Designing a minibinder against a WXG100 family protein

The target, a WXG100 family type VII secretion target from Streptomyces sp. SID3343: MTGSDIKIVPEDIRAAIPKFVAEAERLRVAADAFRSELAALGAPWGDDENGREFGTTFAQNQTVIVDGAGVLAQGLASIPPTLEAMVSNTVDRDEANAKMWR

The starting binder: MELKSWEEFVEEAMKNIGDDNEESVVELILKHYKSAMLLDDLLESFIESLIDISEKGSDKSRRIFELYTKAQDVASDSKRNLVKIFLN

Predicted starting complex, target first:
């Protein structure tokens, strides 16, 4: 795919909005399921020597990963409202200009 | 698509709108992409540490390995889906 002929117009932004909404919802559901399923498993590493060694490192990484999945879902969910504002502002500007020149 | 090429594509695509929200959208999209890359890298590293446990451990150990592998797929797909949104 070359970039030399790519043009994005307001219709393309409008078409992208539902795709971002769907992806944000997919990530939210996946993050919630991941958190819930992981909590249900508890400490699968157990209390033996291998389990305790793994569990120390696991606990730190687990928190970062669980929180990161939530942040990822939330970050994507914030994009559609901004895209809606862009589309709305473009329409309002075009209407104001048309009224001025007619 | 490489991160650099994706960044250039998003910036060029948004500049035709000429709206104050353009910079905000570009920053949000790039922040999400970078966050997905970081999470994918962390998951890959962590999943590799789980392999020995999953092969020698209980059913619970294997299930947690599968959960983290699924989480990595989600993070990886998030990167690809961002690219696809503007290429269709």
């Amino acid at each position: 795919m070359t970039g030399s002929d790519i043009k994005i117009v307001p219709e393309d932004i409008r078409a992208a909005i539902p795709k971002f909404v769907a992806e944000a919802e997919r990530l939210r559901v996946a993050a919630d399921a991941f958190r819930s399923e992981l909590a249900a498993l508890g400490a699968p590493w157990g209390d033996d020597e291998n389990g305790r060694e793994f569990g120390t490192t696991f606990a730190q990484n687990q928190t970062v990963i669980v929180d990161g999945a939530g942040v990822l879902a939330q970050g994507l969910a914030s994009i559609p409202p901004t895209l809606e504002a862009m589309v709305s502002n473009t329409v309002d500007r075009d209407e104001a200009n048309a009224k001025m020149w007619r | 698509m490489e991160l650099k090429s994706w960044e250039e594509f998003v910036e060029e695509a948004m500049k035709n709108i000429g709206d104050d929200n353009e910079e905000s959208v570009v920053e949000l999209i790039l922040k999400h992409y970078k966050s997905a890359m970081l999470l994918d890298d962390l998951l890959e590293s962590f999943i590799e540490s789980l392999i020995d446990i999953s092969e020698k451990g209980s059913d619970k150990s294997r299930r947690i390995f599968e959960l983290y592998t699924k989480a990595q797929d989600v993070a990886s797909d998030s990167k690809r889906n961002l690219v696809k949104i503007f290429l269709n």

The site is a long, largely hydrophobic face of the target's helices, running from Phe54 and Phe58 past Phe34, Ile65 and Leu72 to Phe20 and Met86. The binder lays its second and third helices along it, with its first helix and following loop near the Met86 end. All structures are computed, and whether a swap helps, hurts or leaves binding unchanged is likewise calculated, not measured. Swaps always refer to the binder, and each step is compared with the running best.

Q: What does Ala36→Trp/Ser78→Lys do?

A: It ranks worse, with no reliable pose. These small helix residues lie against target Leu72 and Leu27, respectively, so larger side chains may not fit.

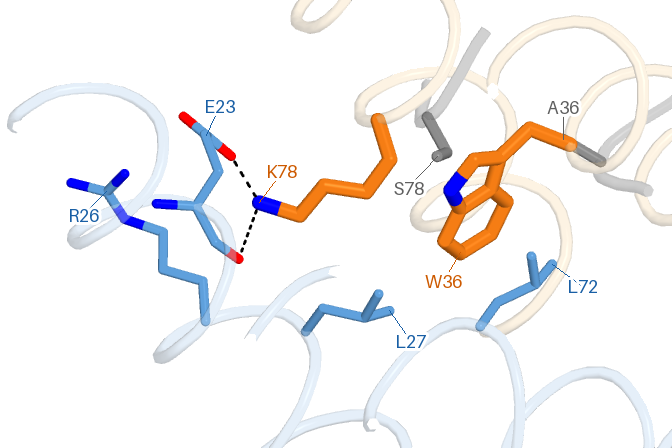
Ala36→Trp and Ser78→Lys near target Leu72 and Leu27, with old side chains gray, new ones orange and target residues blue. In every panel, a dashed line is a polar contact in that particular model; the discussion ignores those that don't recur across predictions.

Q: How does Asp19→His/Leu67→Asn fare?

A: It is predicted to be damaging, and the model cannot place the binder with confidence. Loop residue Asp19 starts out hydrogen-bonded to target Asn89, while Leu67, in helix 3, covers target Phe34 and Leu38. A polar amide probably suits that oily patch poorly.

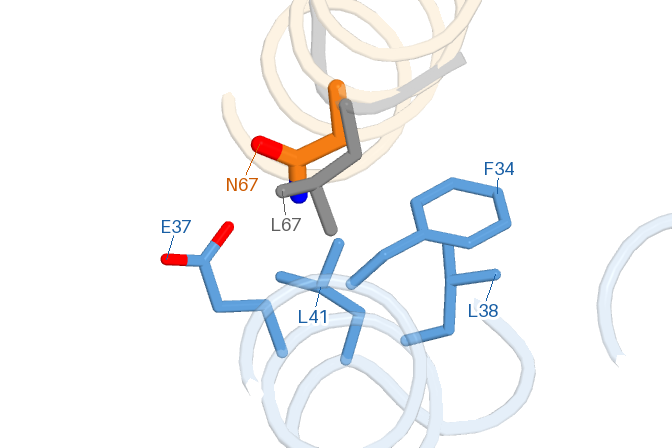
Leu67→Asn beside target Phe34, Glu37 and Leu38.

Q: And Glu22→Ser/Leu67→Met?

A: This is predicted to be tolerated, though the running best stays. Loop position 22 only grazes target Met86 either way. Methionine keeps leucine's partners and adds target Leu41, consistent with a patch that accepts different hydrophobic shapes.

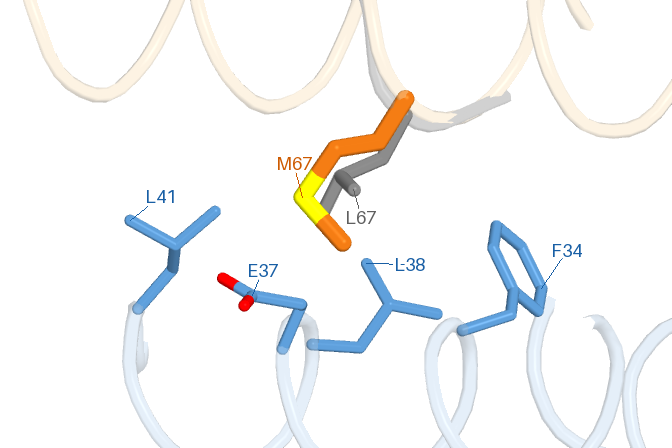
Leu67→Met among target Phe34, Glu37, Leu38 and Leu41.

Q: What follows from Asp19→Ala/Tyr68→Gly?

A: The binder is less likely to bind, by the model, and has no dependable pose. Glycine removes a ring lying against target Phe34, Leu38, Phe58 and Ile65, and may loosen helix 3. Alanine also cannot make Asp19's hydrogen bond, so the cause is unresolved.

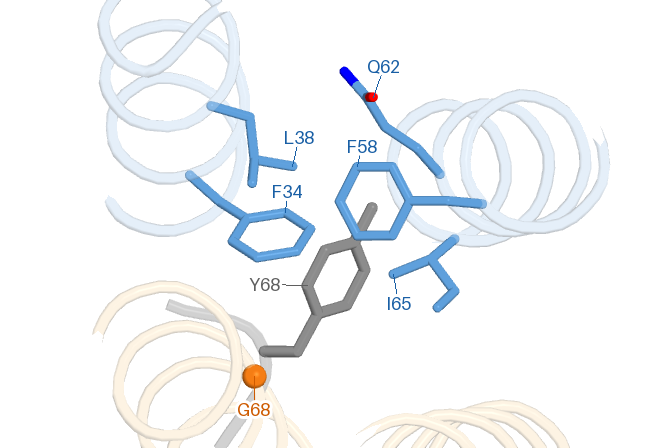
Tyr68→Gly near target Phe34, Leu38, Phe58 and Ile65.

Q: What about Phe9→Lys/His32→Gln?

A: The pair is predicted to boost binding and becomes the running best. In helix 1, Lys9 gives up phenylalanine's contact with target Ile6. In helix 2, His32's hydrogen bond to the target Leu72 backbone goes, and Gln32 rests on target Gly75 and Leu76. Binder Leu82 also reaches that leucine, but Asp19 loses its hydrogen bond. These mixed changes do not explain the gain.

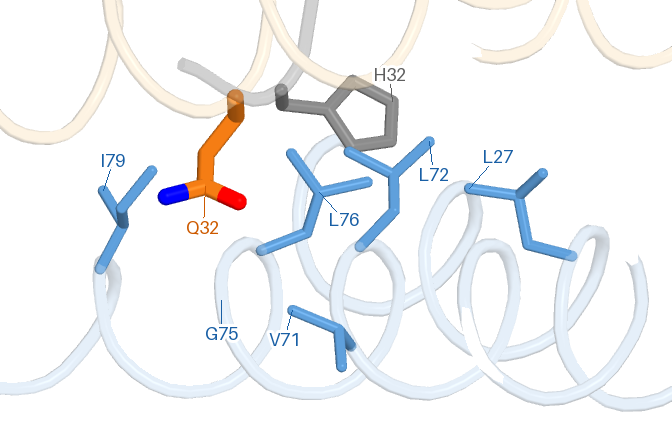
His32→Gln beside target Leu72, Gly75 and Leu76.

Q: How does Gln32→Asp/Ser58→Gly compare?

A: It ranks about the same and is not kept. Asp32 retains glutamine's partners, touches target Leu72 and hydrogen-bonds to the target Leu76 backbone. Loop position 58 loses only a glancing contact with target Pro44.

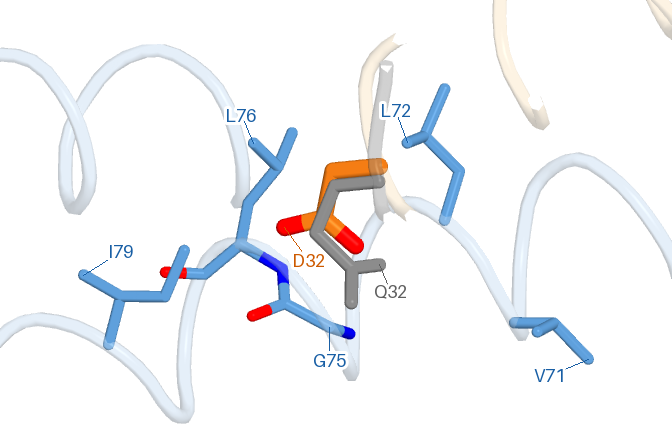
Gln32→Asp near target Leu72, Gly75 and Leu76.

Q: What happens with Val25→Asp/Tyr68→Leu?

A: The design underperforms in silico. Val25, in helix 2, sits on target Thr82 and Met86, which aspartate hardly reaches; a charge may be unwelcome there. Leu68 keeps target Phe34 and Phe58 but loses the hydrogen bond to target Asn61 that tyrosine makes in the running best. Either swap could matter.

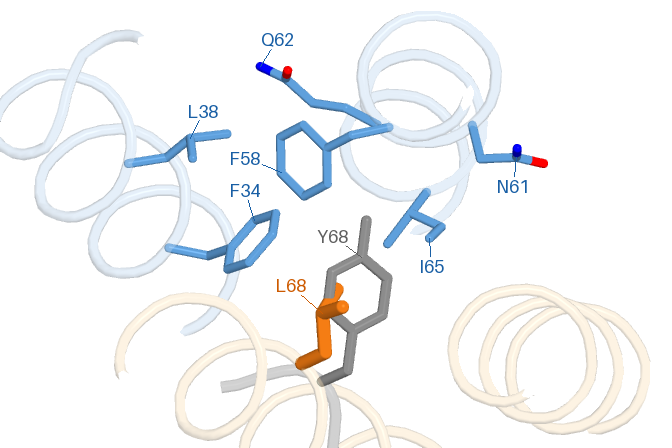
Tyr68→Leu near target Phe34, Phe58 and Asn61.

Q: Where does Leu39→Phe/Leu67→Ala land?

A: It ranks worse. Phe39, in helix 2, keeps target Ile65 and Ala69 and adds Gly68, while Ala67 no longer reaches target Leu38. Thinner hydrophobic cover at 67 is a plausible cause, though the new ring may also fit awkwardly.

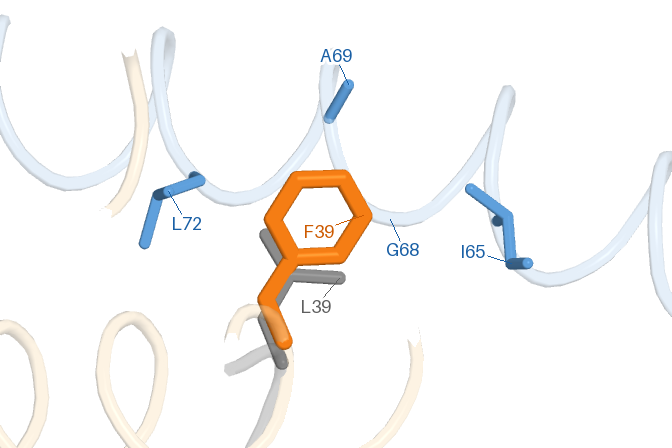
Leu39→Phe against target Ile65, Gly68 and Ala69.

Q: What does Asn21→Gln/Phe46→Leu bring?

A: Predicted binding is essentially unchanged, and the running best stands. Loop position 21 still just brushes target Met86. In helix 2, Leu46 keeps target Asn61 and trades Phe58 for Ile65, suggesting that a ring is optional here.

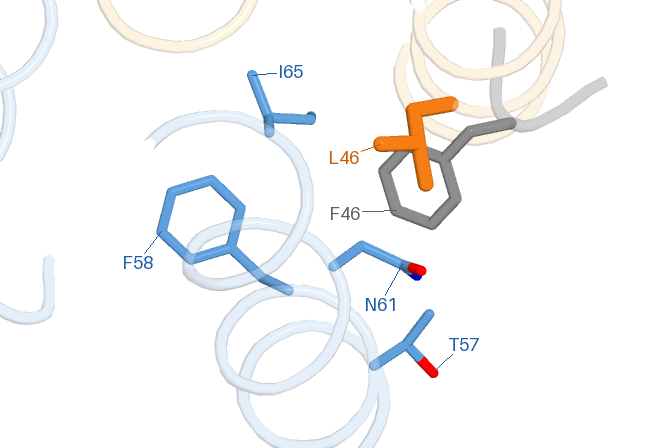
Phe46→Leu near target Phe58, Asn61 and Ile65.

Q: And Arg63→Leu/Val74→Ser?

A: These helix 3 swaps are predicted to diminish binding. Leu63 still touches target Leu41 but cannot form arginine's salt bridge to target Glu37. Ser74 keeps a backbone hydrogen bond to target Arg26 but loses valine's contact with Ala30. Both losses may contribute.

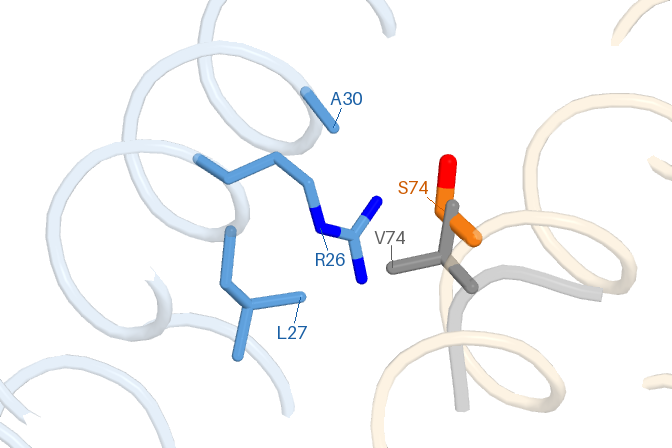
Val74→Ser beside target Arg26 and Ala30.

Q: How does Val25→Thr/Leu28→Phe do?

A: It ranks level with the running best, which stays. Thr25, valine-shaped but more polar, meets target Thr82 and Met86 only lightly. One turn along, Phe28 keeps target Ile79 and extends over Gly75, perhaps compensating.

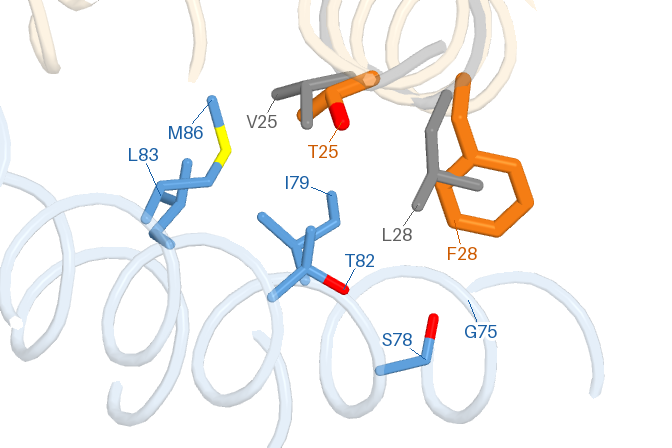
Val25→Thr and Leu28→Phe near target Gly75, Ile79, Thr82 and Met86.

Q: What comes of Asn21→Asp/Glu22→Ile/Leu43→Ile/Ile64→Val?

A: The set is predicted to be damaging. Asp21 gains a salt bridge to target Arg93, Ile22 reaches target Pro10, and position 43 stays on target Ile65. In helix 3, however, the shorter Val64 loses target Leu41 and Trp45 while picking up Phe54. Poorer filling of that pocket may outweigh the gains.

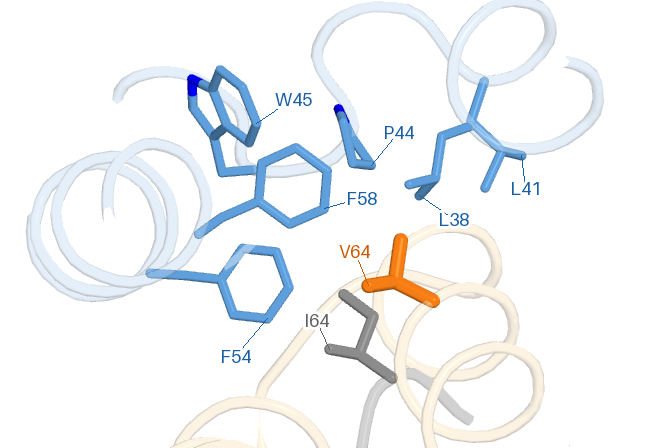
Ile64→Val among target Leu38, Leu41, Pro44, Trp45, Phe54 and Phe58.

Q: What about Lys60→Tyr/Ile64→Met?

A: This underperforms in silico. Tyr60 keeps target Pro44 and adds Trp45, but Met64 only skims the pocket that isoleucine fills. Together with the valine result, this hints that shape matters at 64, although neither swap is tested alone.

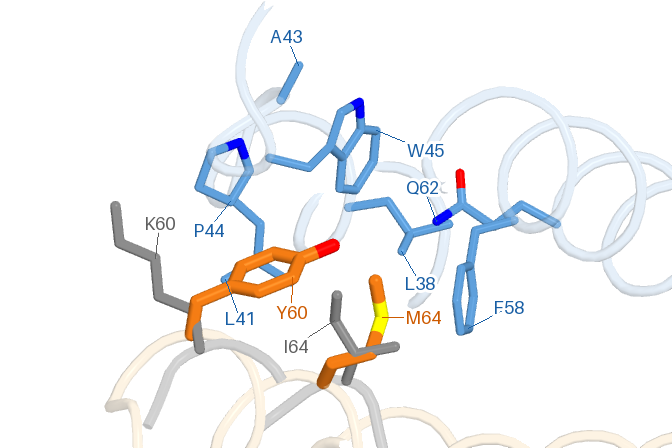
Lys60→Tyr and Ile64→Met near target Leu41, Pro44, Trp45 and Phe58.

Q: How does Glu22→Pro/Leu28→Tyr/Phe46→Val/Leu50→Met fare?

A: It is predicted to be tolerated, without replacing the running best. Tyr28 keeps target Ile79, reaches Ser78 and hydrogen-bonds to the Gly75 backbone. Pro22 has no lasting contact, Val46 retains only target Asn61, and Met50 covers target Phe54 and Phe58 as leucine does. Gains and losses may cancel.

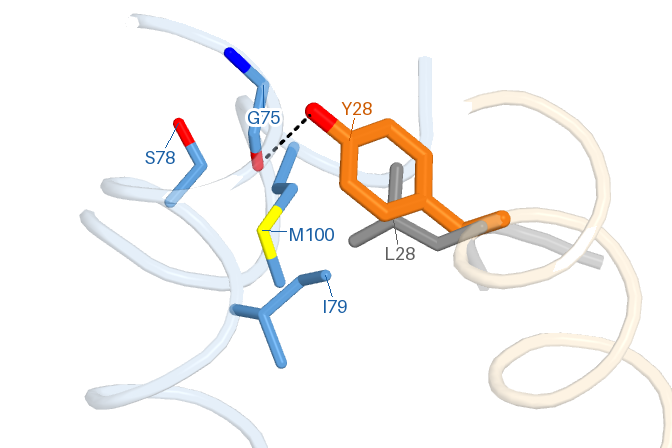
Leu28→Tyr beside target Gly75, Ser78 and Ile79.

Q: What does Asp19→Leu/Leu67→Ile/Tyr68→Leu/Ala71→Phe do?

A: It outperforms the running best in silico and takes its place. Ala71, in helix 3, touches only target Phe34; phenylalanine also reaches Ala30, Ala31, Ile65 and Ala69, bridging the target's helices. Leu19 adds target Ile13 to Met86, and Ile67 adds target Leu41. Leu68 keeps only Phe34, perhaps leaving room for the new ring. Broader hydrophobic burial probably helps, but no single swap can be credited.

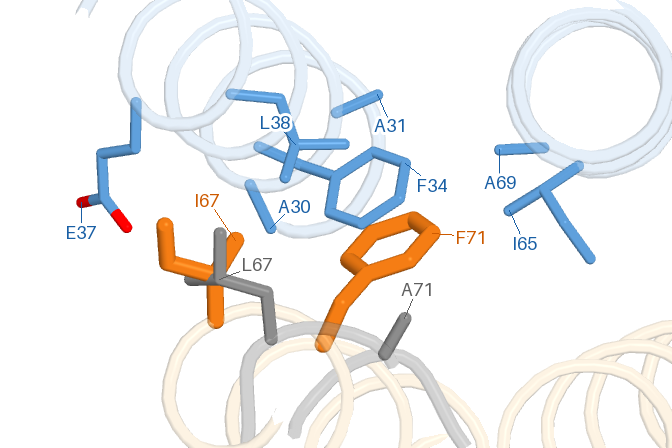
Leu67→Ile and Ala71→Phe among target Ala30, Ala31, Phe34, Leu38, Ile65 and Ala69.

Q: And Leu39→Gly/Ser58→Lys/Lys60→Ser/Leu68→Tyr?

A: The design ranks far worse, and its pose shifts. Gly39 loses leucine's hold on target Ile65 and Ala69 and may weaken helix 2. Position 58 remains out of contact, and Ser60 still meets target Pro44. Tyr68 adds target Ile65 to Phe34, but might crowd binder Phe71. Farther off, contacts from binder Val25, Ile29 and Ile85 are lost.

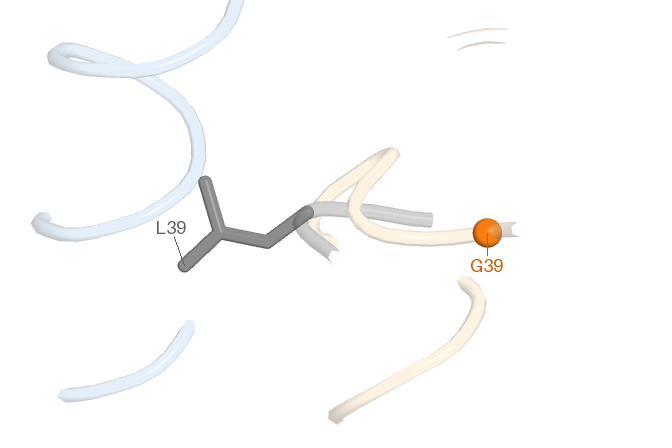
Leu39→Gly, with the old binder laid onto the new pose and no target residue close enough to draw.

Q: What happens with Asp40→Ala/Ser78→Val?

A: The pair is predicted to be advantageous and is carried forward. Position 40 makes no lasting target contact either way, though alanine may steady helix 2. Ser78 grazes target Glu23, and valine also brushes Leu27 and Leu76, which may suit a small nonpolar group. Binder Tyr33 now meets target Phe20. These modest changes only partly explain the result.

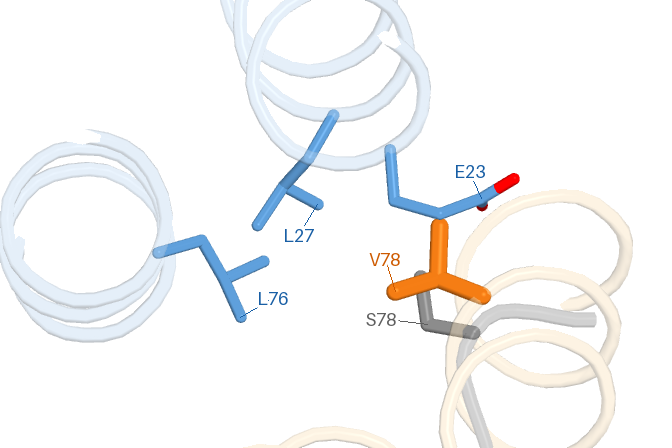
Ser78→Val near target Glu23, Leu27 and Leu76.

The overall best carries Phe9→Lys/Asp19→Leu/His32→Gln/Asp40→Ala/Leu67→Ile/Tyr68→Leu/Ala71→Phe/Ser78→Val. It ranks far better than the start, with a confidently predicted interface.

Its sequence: MELKSWEEKVEEAMKNIGLDNEESVVELILKQYKSAMLLADLLESFIESLIDISEKGSDKSRRIFEILTKFQDVASDVKRNLVKIFLN

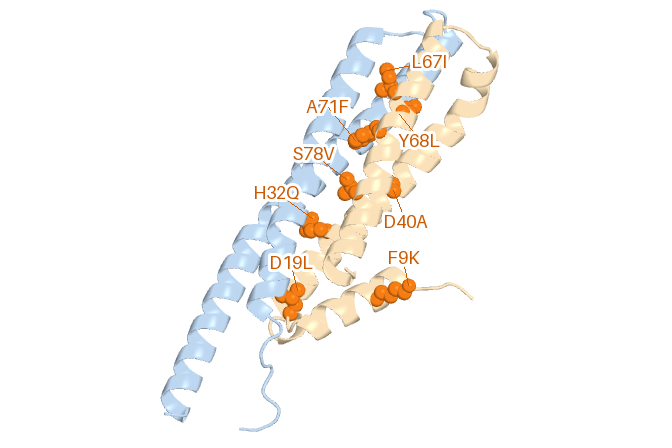
The final complex, target pale blue and binder pale orange, with side chains that differ from the start as orange spheres.

What does this target want? The predictions favor continuous hydrophobic cover. In binder helix 3, that means Ile64 in the pocket by target Trp45, a sizeable nonpolar residue at 67 over target Phe34 and Leu38, and Phe71, accompanied by Leu68, bridging the target's helices. Binder Leu39 and Leu43 cover target Ile65, Leu50 meets target Phe54 and Phe58, and Leu19 and Val25 rest on target Met86. Binder Tyr33, Leu82, Ile85 and Phe86 gather around target Phe20.

Charges fit along the rim, where binder Arg63 and Lys70 pair with target Glu37, and binder Asp77 with target Arg26. Binder position 32 takes glutamine or aspartate, 28 and 46 accept varied hydrophobic side chains, and 22 is permissive.

Because the swaps come in groups, the cautions are inferences. The predictions argue against glycine at binder positions 39 and 68, bulky residues at 36 and 78, aspartate at 25, small or polar residues at 67, and giving up Ile64 or Arg63.